# Reshaping an antibody against a bacterial UPF0033 protein

An arginine projected from a helix of the target, a bacterial UPF0033 domain-containing protein, and met glutamate and tyrosine side chains of the starting antibody Fv. All structures and binding effects described here, however believable, were computed rather than measured.

Target sequence: MDIRAHVCPMTWVRVKLALERVDSGALLEVLLRGDEPLRNIPRSAAGEGHELVSSGPGHADGEHRLVLRKKR

Starting antibody: VH: QVQLVQSGAEVKKPGSSVKVSCKASGGTISNYLLHWVRQAPGQGLEWMGEIYPSYGATDYNQRFKGRVTITADESTSTAYMELSSLRSEDTAVYYCARGTLRTGYLAFGIWGQGTLVTVSS VL: DIVMTQTPLSLSVTPGQPASISCRSSQSVLDSVGYNELHWYLQKPGQSPQLLIYEASNRASGVPDRFSGSGSGTDFTLKISRVEAEDVGVYYCMQSLQLPETFGQGTKLEIK

The predicted pose of the binder on its target:
């Protein structure tokens, strides 16, 4: 999912709502922009019991790609 | 069954502001994105913005250039949309809409009845 | 902005005959999980819009099975297998993948 157009806290809200639609243990890929969502999304996901599986660069400078796993 | 009940029609002068309310009856606004959509007479639908009340998180359509403010009061299950610096082009029916558990948050499964705002020149 | 283009903009259908409405997006509305963020609404005369189809192909609760949605990516179709008098109104597609969320210009369906 692409949240580059959102700012916190809507970035997390969008990810949270997407995670509610997927099955337990499923993966969600997130494309984001900026340092604040890069720090906030993994922390907020962990706070709800989800897992950060991977983190890496996105398409351009300042962009990042995360993979989250929906809690079991 | 959840219903979204909006405030009544308003007539406004150019340059003024309007605040439309949207109350959830028989349910909640707290765990859903609530959206505002407008429709000028004889025209199509235009998305204005959204709120997630639990976090106070908002997104706006930039074509309104900061004239729109969306707020919510969880204690009364009521959302508000305020449009400032009104122009005659802002004459429209304003709708609130919400997702459902079955359809998710981005498909608008529940719509308010609409609020006509008339901006007289 | 993702531009949503509907065709036709107007159609007149004999009751009992099929109808088909096309919606094309200026870029893909398929999300990274595999959902098409494409929804169809019907606005009956004098009423608020109502959800018909969500995520390209899923019927909303209470929507008759004569309505079906198909397509993926950029090209989507709403079909009514047998048009009934209650189906009159304006049909809108909407994308929810990218801000601002955008609607097609609408397709007016009339009974002849």
């Amino acid at each position: 999912m692409d949240i580059r157009a959102h700012v916190c806290p809507m970035t997390w809200v969008r990810v949270k709502l997407a995670l509610e639609r997927v099955d337990s243990g499923a993966l969600l890929e997130v494309l984001l922009r900026g340092d604040e969502p890069l720090r906030n999304i993994p922390r907020s996901a962990a706070g709800e019991g989800h897992e950060l599986v991977s983190s890496g660069p996105g398409h351009a400078d300042g962009e990042h790609r995360l993979v989250l796993r929906k809690k079991r | 069954q959840v219903q979204l009940v909006q405030s009544g029609a308003e007539v406004k002068k150019p340059g003024s502001s309007v605040k439309v309310s949207c109350k959830a009856s028989g349910g909640t606004i707290s765990n859903y994105l609530l959206h505002w959509v407008r429709q000028a007479p004889g025209q199509g639908l235009e998305w204005m913005g959204e709120i997630y009340p639990s976090y106070g998180a908002t997104d706006y359509n930039q074509r309104f250039k900061g004239r729109v403010t969306i707020t919510a009061d969880e204690s009364t299950s009521t959302a508000y949309m305020e449009l400032s610096s009104l122009r005659s082009e802002d004459t429209a029916v304003y709708y609130c809409a919400r997702g459902t558990l079955r359809t998710g948050y981005l498909a608008f499964g529940i719509w308010g009845q609409g609020t006509l705002v008339t901006v007289s020149s | 902005d993702i531009v949503m283009t509907q065709t036709p903009l107007s159609l007149s259908v004999t009751p009992g005959q099929p109808a088909s409405i096309s919606c094309r997006s200026s870029q893909s509305v398929l999300d990274s999980v595999g959902y098409n963020e494409l929804h169809w609404y019907l606005q009956k005369p004098g009423q608020s819009p109502q959800l018909l189809i969500y995520e390209a192909s899923n019927r909303a609760s209470g929507v008759p099975d004569r309505f079906s949605g198909s397509g993926s990516g950029t090209d989507f179709t709403l079909k009514i297998s047998r048009v009934e008098a209650e189906d009159v109104g304006v049909y809108y597609c909407m994308q929810s993948l990218q801000l601002p969320e955008t609607f097609g210009q609408g397709t007016k369906l009339e009974i002849k």

The prefixes H: and L: mark the antibody's heavy and light chains, each numbered sequentially, and target residues have no prefix. Each trial was built on and compared with the best design so far, called the reference.

## Trial 1: H:Y55→L, H:Y105→W, L:Y35→W

H:Y55 rested on P9, W12 and V13, H:Y105 on L17, and L:Y35 on R21. With these tyrosines replaced, predicted affinity fell sharply. No reliable binding arrangement emerged, so contacts could not explain the loss.

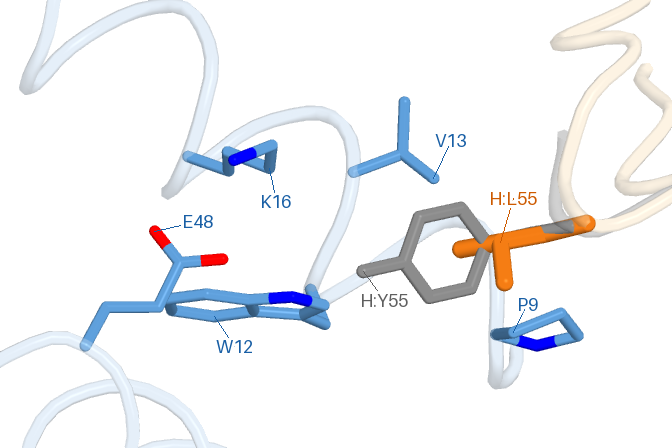
H:Y55→L near P9, W12 and V13, with the old side chain gray, the new one orange and target residues blue. These views use one predicted model apiece and draw its polar contacts as dashes; the text counts only contacts that most of the models share.

## Trial 2: H:D59→E

H:D59 hydrogen-bonded to H6 and lay against M10. Lengthening it left predicted affinity about the same, and the reference stayed. Glutamate kept both contacts, suggesting that either acid suited this spot.

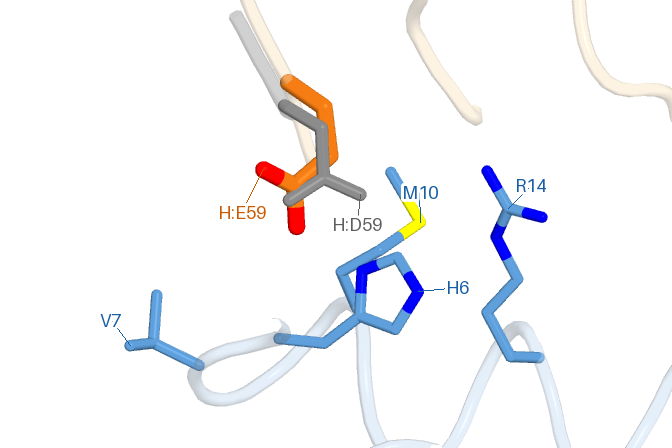
H:D59→E beside H6, M10 and R14.

## Trial 3: H:A57→Y, H:D59→M, H:Y105→M

H:A57 sat against P9 and M10, H:D59 bonded to H6, and H:Y105 touched L17. The variant was predicted to bind worse. Its placement was uncertain, but crowding near P9 or losing the acid facing H6 could have contributed.

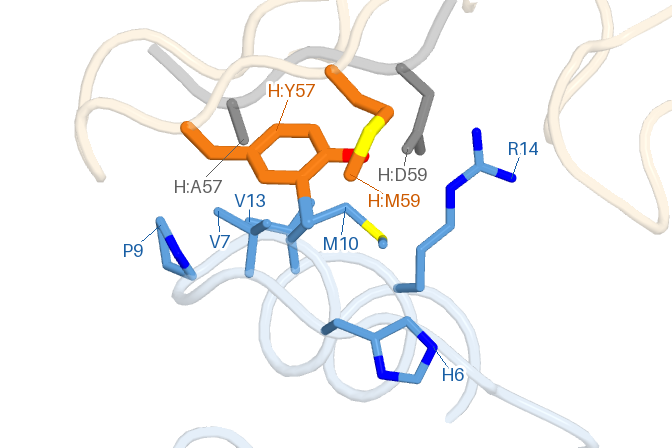
H:A57→Y and H:D59→M near H6, P9 and M10.

## Trial 4: H:A57→V

The alanine against P9 and M10 was enlarged on its own. This replacement was expected to hurt. The complex could not be modelled reliably, though the result suggested little room for a branched side chain.

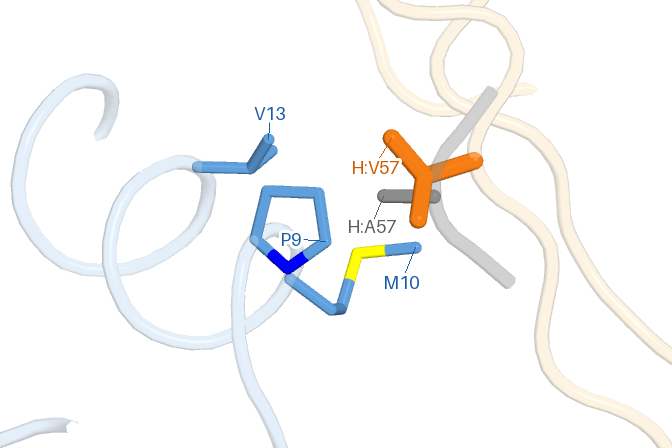
H:A57→V beside P9, M10 and V13.

## Trial 5: H:Y55→L

Leucine replaced the ring covering P9, W12 and V13. Predicted binding was essentially unchanged, and tyrosine was retained. Leucine reached only V13, so the ring's broader coverage seemed dispensable, and this replacement alone did not account for trial 1.

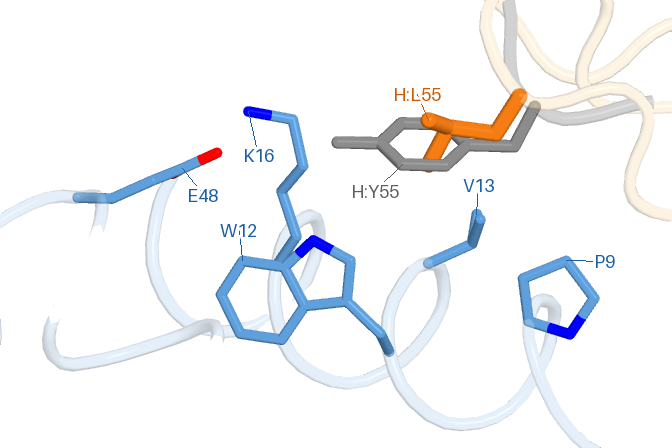
H:Y55→L facing P9, W12 and V13.

## Trial 6: H:E50→T, H:Y55→I, H:A57→V

H:E50 formed a salt bridge with R14, while H:Y55 and H:A57 covered the patch around P9. Together, the replacements were predicted to impair binding. No dependable structure resulted. H:A57→V had already been unfavorable alone, leaving the cost of removing the salt bridge unknown.

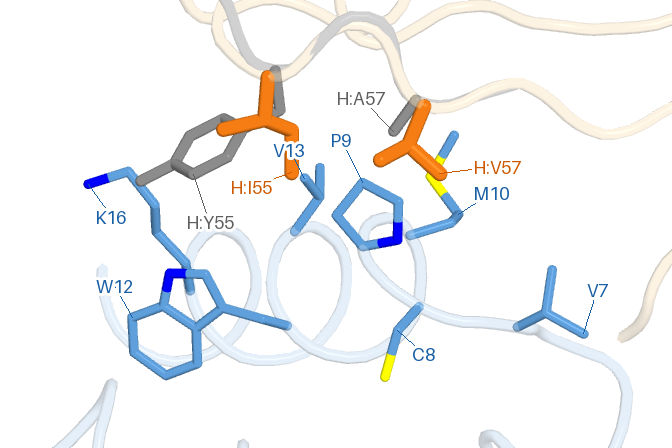
H:Y55→I and H:A57→V overlaid on the reference pose, near P9, M10 and W12.

## Trial 7: H:A57→K

Lysine took the place of the alanine touching P9 and M10. The variant was expected to be a much weaker binder. It could not be placed with confidence, but a long, charged side chain probably fitted poorly against this snug, nonpolar patch.

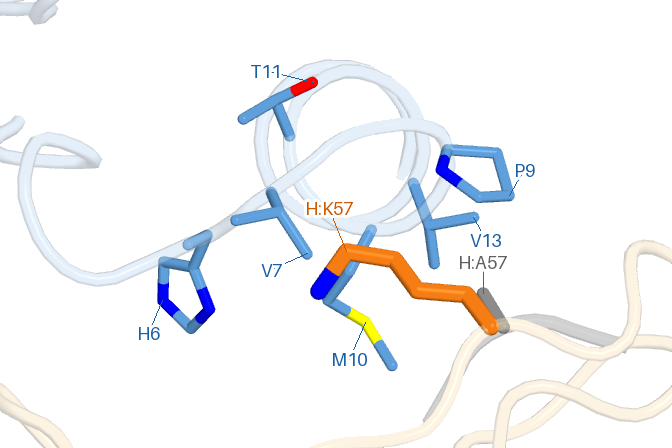
H:A57→K overlaid on the reference pose, near P9, M10 and V13.

## Trial 8: L:S32→N, L:Y35→Q, L:L99→I

L:S32 hydrogen-bonded to the backbone of M1 and E29, L:Y35 leaned on R21, and L:L99 touched H6. Predicted affinity held roughly steady, and the reference was kept. Isoleucine still met H6, but asparagine only grazed the target and glutamine made no lasting contact. The original serine and tyrosine contacts therefore appeared nonessential in this design.

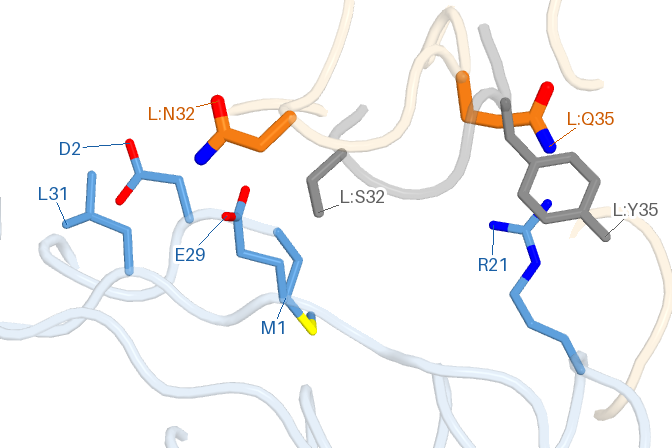
L:S32→N and L:Y35→Q with M1, R21 and E29.

## Trial 9: H:Y52→D, H:Y105→D, L:Y35→S

H:Y52 covered V13 and L17, H:Y105 also met L17, and L:Y35 lay along R21. With small polar residues in their place, the antibody was predicted to bind far worse. No trustworthy pose emerged, though putting carboxylates against a hydrophobic helix face was a likely penalty.

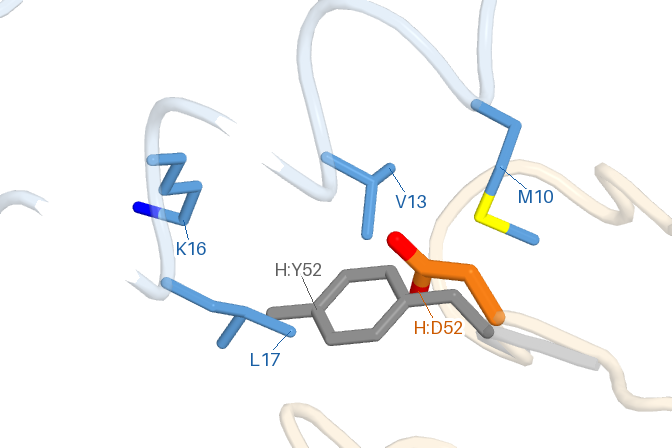
H:Y52→D overlaid on the reference pose, near V13, K16 and L17.

## Trial 10: H:N31→D

H:N31, in the first heavy-chain binding loop, had no persistent contact with the target. Predicted affinity rose greatly with aspartate, and this variant became the reference.

Aspartate made no stable contact either. Elsewhere, H:Y105 gained contact with A18 and L:S32 lost its bond to E29, shifts that hardly explained so large a gain. Longer-range attraction to a site bearing R14, K16 and R21 was one possibility.

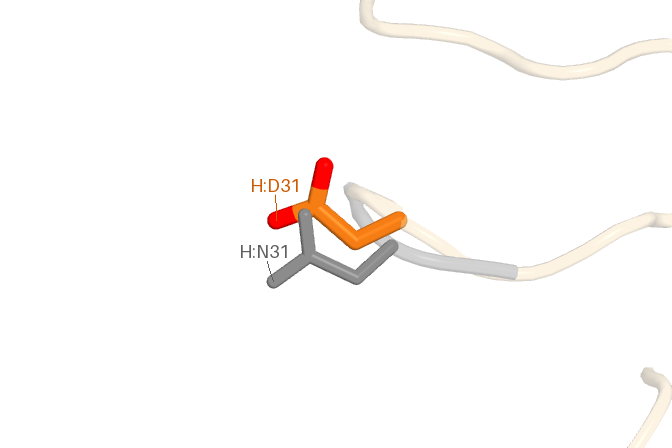
H:N31→D, with no target residue close enough to be drawn.

## Trial 11: H:D59→E, H:Y105→V, L:V33→I

In the new reference, H:D59 engaged H6 and M10, H:Y105 lay across L17, A18 and R21, and L:V33 skimmed V22, L27 and L28. The combination was predicted to improve binding and was carried forward.

L:I33 nestled against A18, V22 and L28, H:E59 kept the bond to H6, and H:V105 only brushed R21. Hydrogen bonds appeared from H:T103 to E20 and from L:Y35 to the R21 backbone. Meanwhile, H:R102 came close to R21, H:Y52 left L17, and L:E101 lost its salt bridge with R14. Fuller hydrophobic packing by isoleucine may have helped, but no trial isolated it.

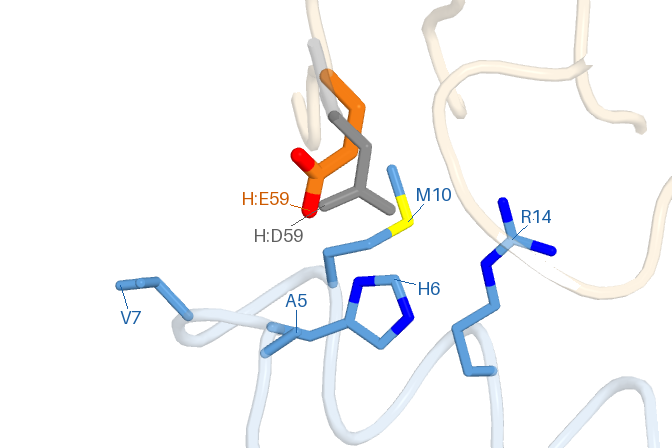
H:D59→E among H6, V7, M10 and R14.

## Trial 12: H:L101→E, H:R102→E, H:T103→K

In the third heavy-chain loop, H:L101 had no regular partner, H:R102 sat near the likewise positive R21, and H:T103 bonded to E20. The variant was expected to be a stronger binder and became the reference.

H:E102 formed a salt bridge with R21, H:K103 lay against E20, and H:E101 found no steady partner on the target. Turning repulsion into attraction was a plausible reason, although the replacements were only tested together.

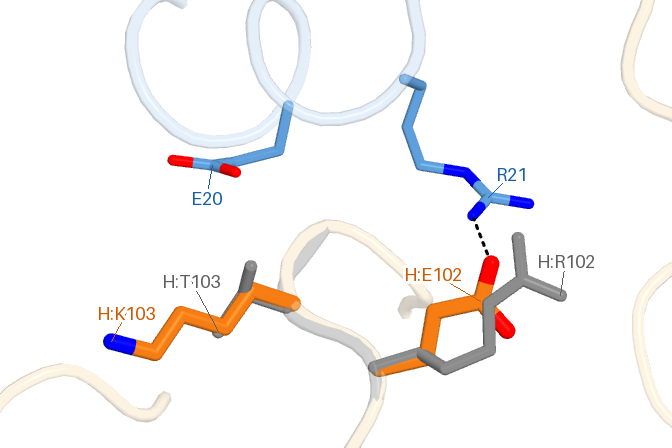
H:T103→K and H:R102→E beside E20 and R21.

## Trial 13: H:E50→S, H:Y52→V, L:Y35→P

H:E50 paired with R14, H:Y52 touched V13, and L:Y35 held R21 through packing and a backbone hydrogen bond. Predicted affinity fell steeply.

Serine lost touch with the target, while valine and proline made only glancing contact. H:E102 also lost its bridge to R21, and L:I33 left L28. New interactions, including a bridge from H:E59 to R14 and a bond from the H:G104 backbone to E20, apparently could not compensate.

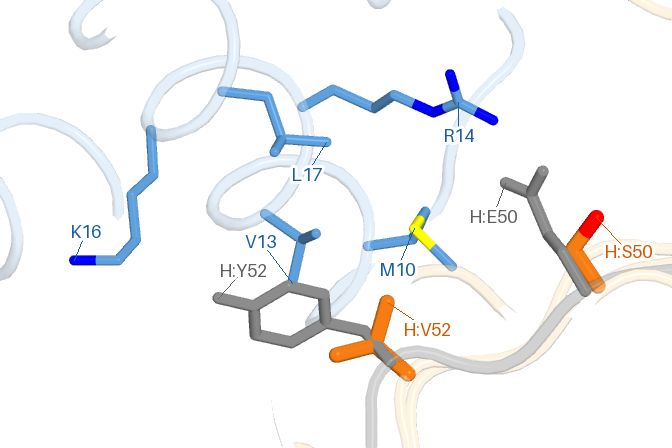
H:Y52→V and H:E50→S near M10, V13 and R14.

## Trial 14: H:E50→L, H:Y52→D, H:E59→M

H:E50 and H:E59 made polar contacts with R14 and H6, respectively, while H:Y52 met V13. Replacing them was predicted to impair binding severely. The pose was unresolved, but the chemistry looked mismatched, offering nonpolar groups to polar partners and a charge to valine.

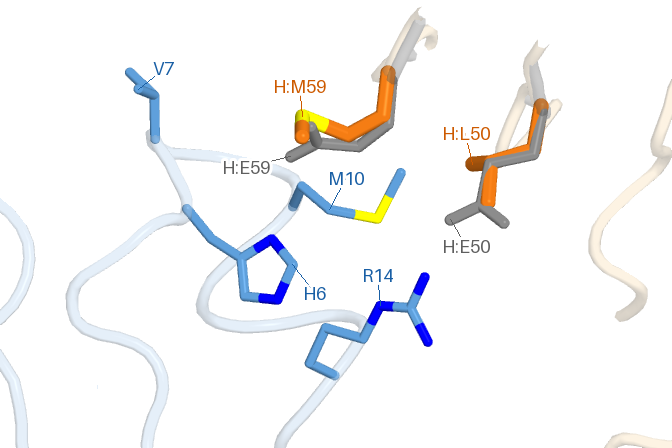
H:E59→M and H:E50→L overlaid on the reference pose, near H6, M10 and R14.

## Trial 15: H:E50→Y, L:I33→F, L:Y35→L

H:E50 bridged to R14, L:I33 contacted A18, V22 and L28, and L:Y35 held R21. This set was expected to hurt greatly. Without a credible pose, the missing charge and the bulk of the new rings remained only possible causes.

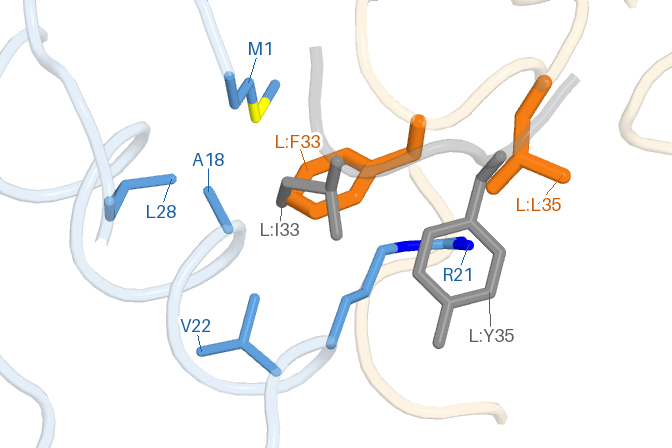
L:I33→F and L:Y35→L near A18, R21, V22 and L28.

## Trial 16: H:L33→D

H:L33, in the first heavy-chain loop, rested against L17. With aspartate there, the antibody was predicted to bind worse, so leucine stayed. The acid scarcely reached L17, suggesting that a useful hydrophobic contact had been lost.

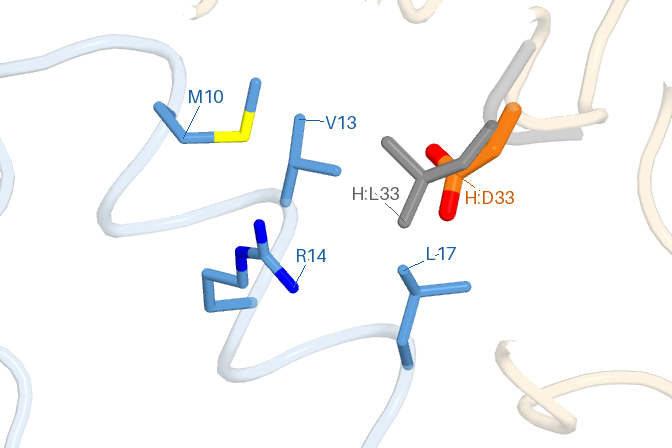
H:L33→D beside M10, R14 and L17.

## The final design

The trial 12 design was the best overall and was predicted to bind far better than the start. It carried H:N31→D, H:D59→E, H:L101→E, H:R102→E, H:T103→K, H:Y105→V and L:V33→I.

Final antibody: VH: QVQLVQSGAEVKKPGSSVKVSCKASGGTISDYLLHWVRQAPGQGLEWMGEIYPSYGATEYNQRFKGRVTITADESTSTAYMELSSLRSEDTAVYYCARGTEEKGVLAFGIWGQGTLVTVSS VL: DIVMTQTPLSLSVTPGQPASISCRSSQSVLDSIGYNELHWYLQKPGQSPQLLIYEASNRASGVPDRFSGSGSGTDFTLKISRVEAEDVGVYYCMQSLQLPETFGQGTKLEIK

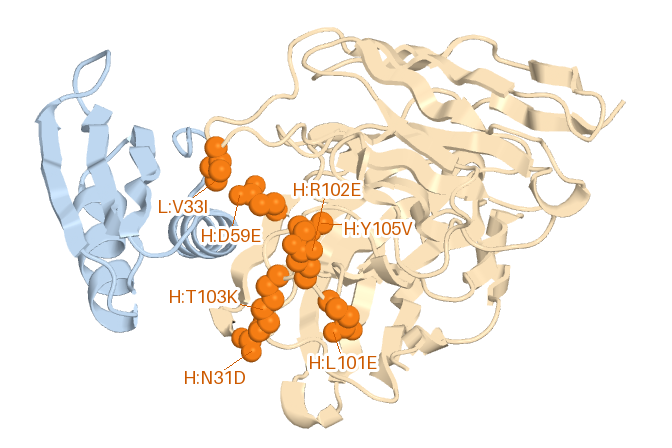
The final complex, with the target pale blue, the antibody pale orange and the changed side chains as orange spheres.

## What this target wanted from a binder

The predictions favored acids around the target's arginines: H:E50 facing R14, and H:E102 and L:E55 facing R21. Either acid served at H:59, opposite H6. H:D31 gave the only predicted gain traceable to a single replacement, despite lacking steady contact.

Nonpolar patches were best matched by H:L33 on L17, H:Y52 on V13, L:I33 against A18, V22 and L28, and a small H:A57 beside P9 and M10. H:Y55 tolerated leucine, and L:S32, L:Y35 and L:L99 accepted some change in the starting design.

The predictions argued against enlarging H:A57 or placing an acid at H:33. They also disfavored every variant that gave up H:E50 or H:Y52, although those residues were only ever replaced alongside others.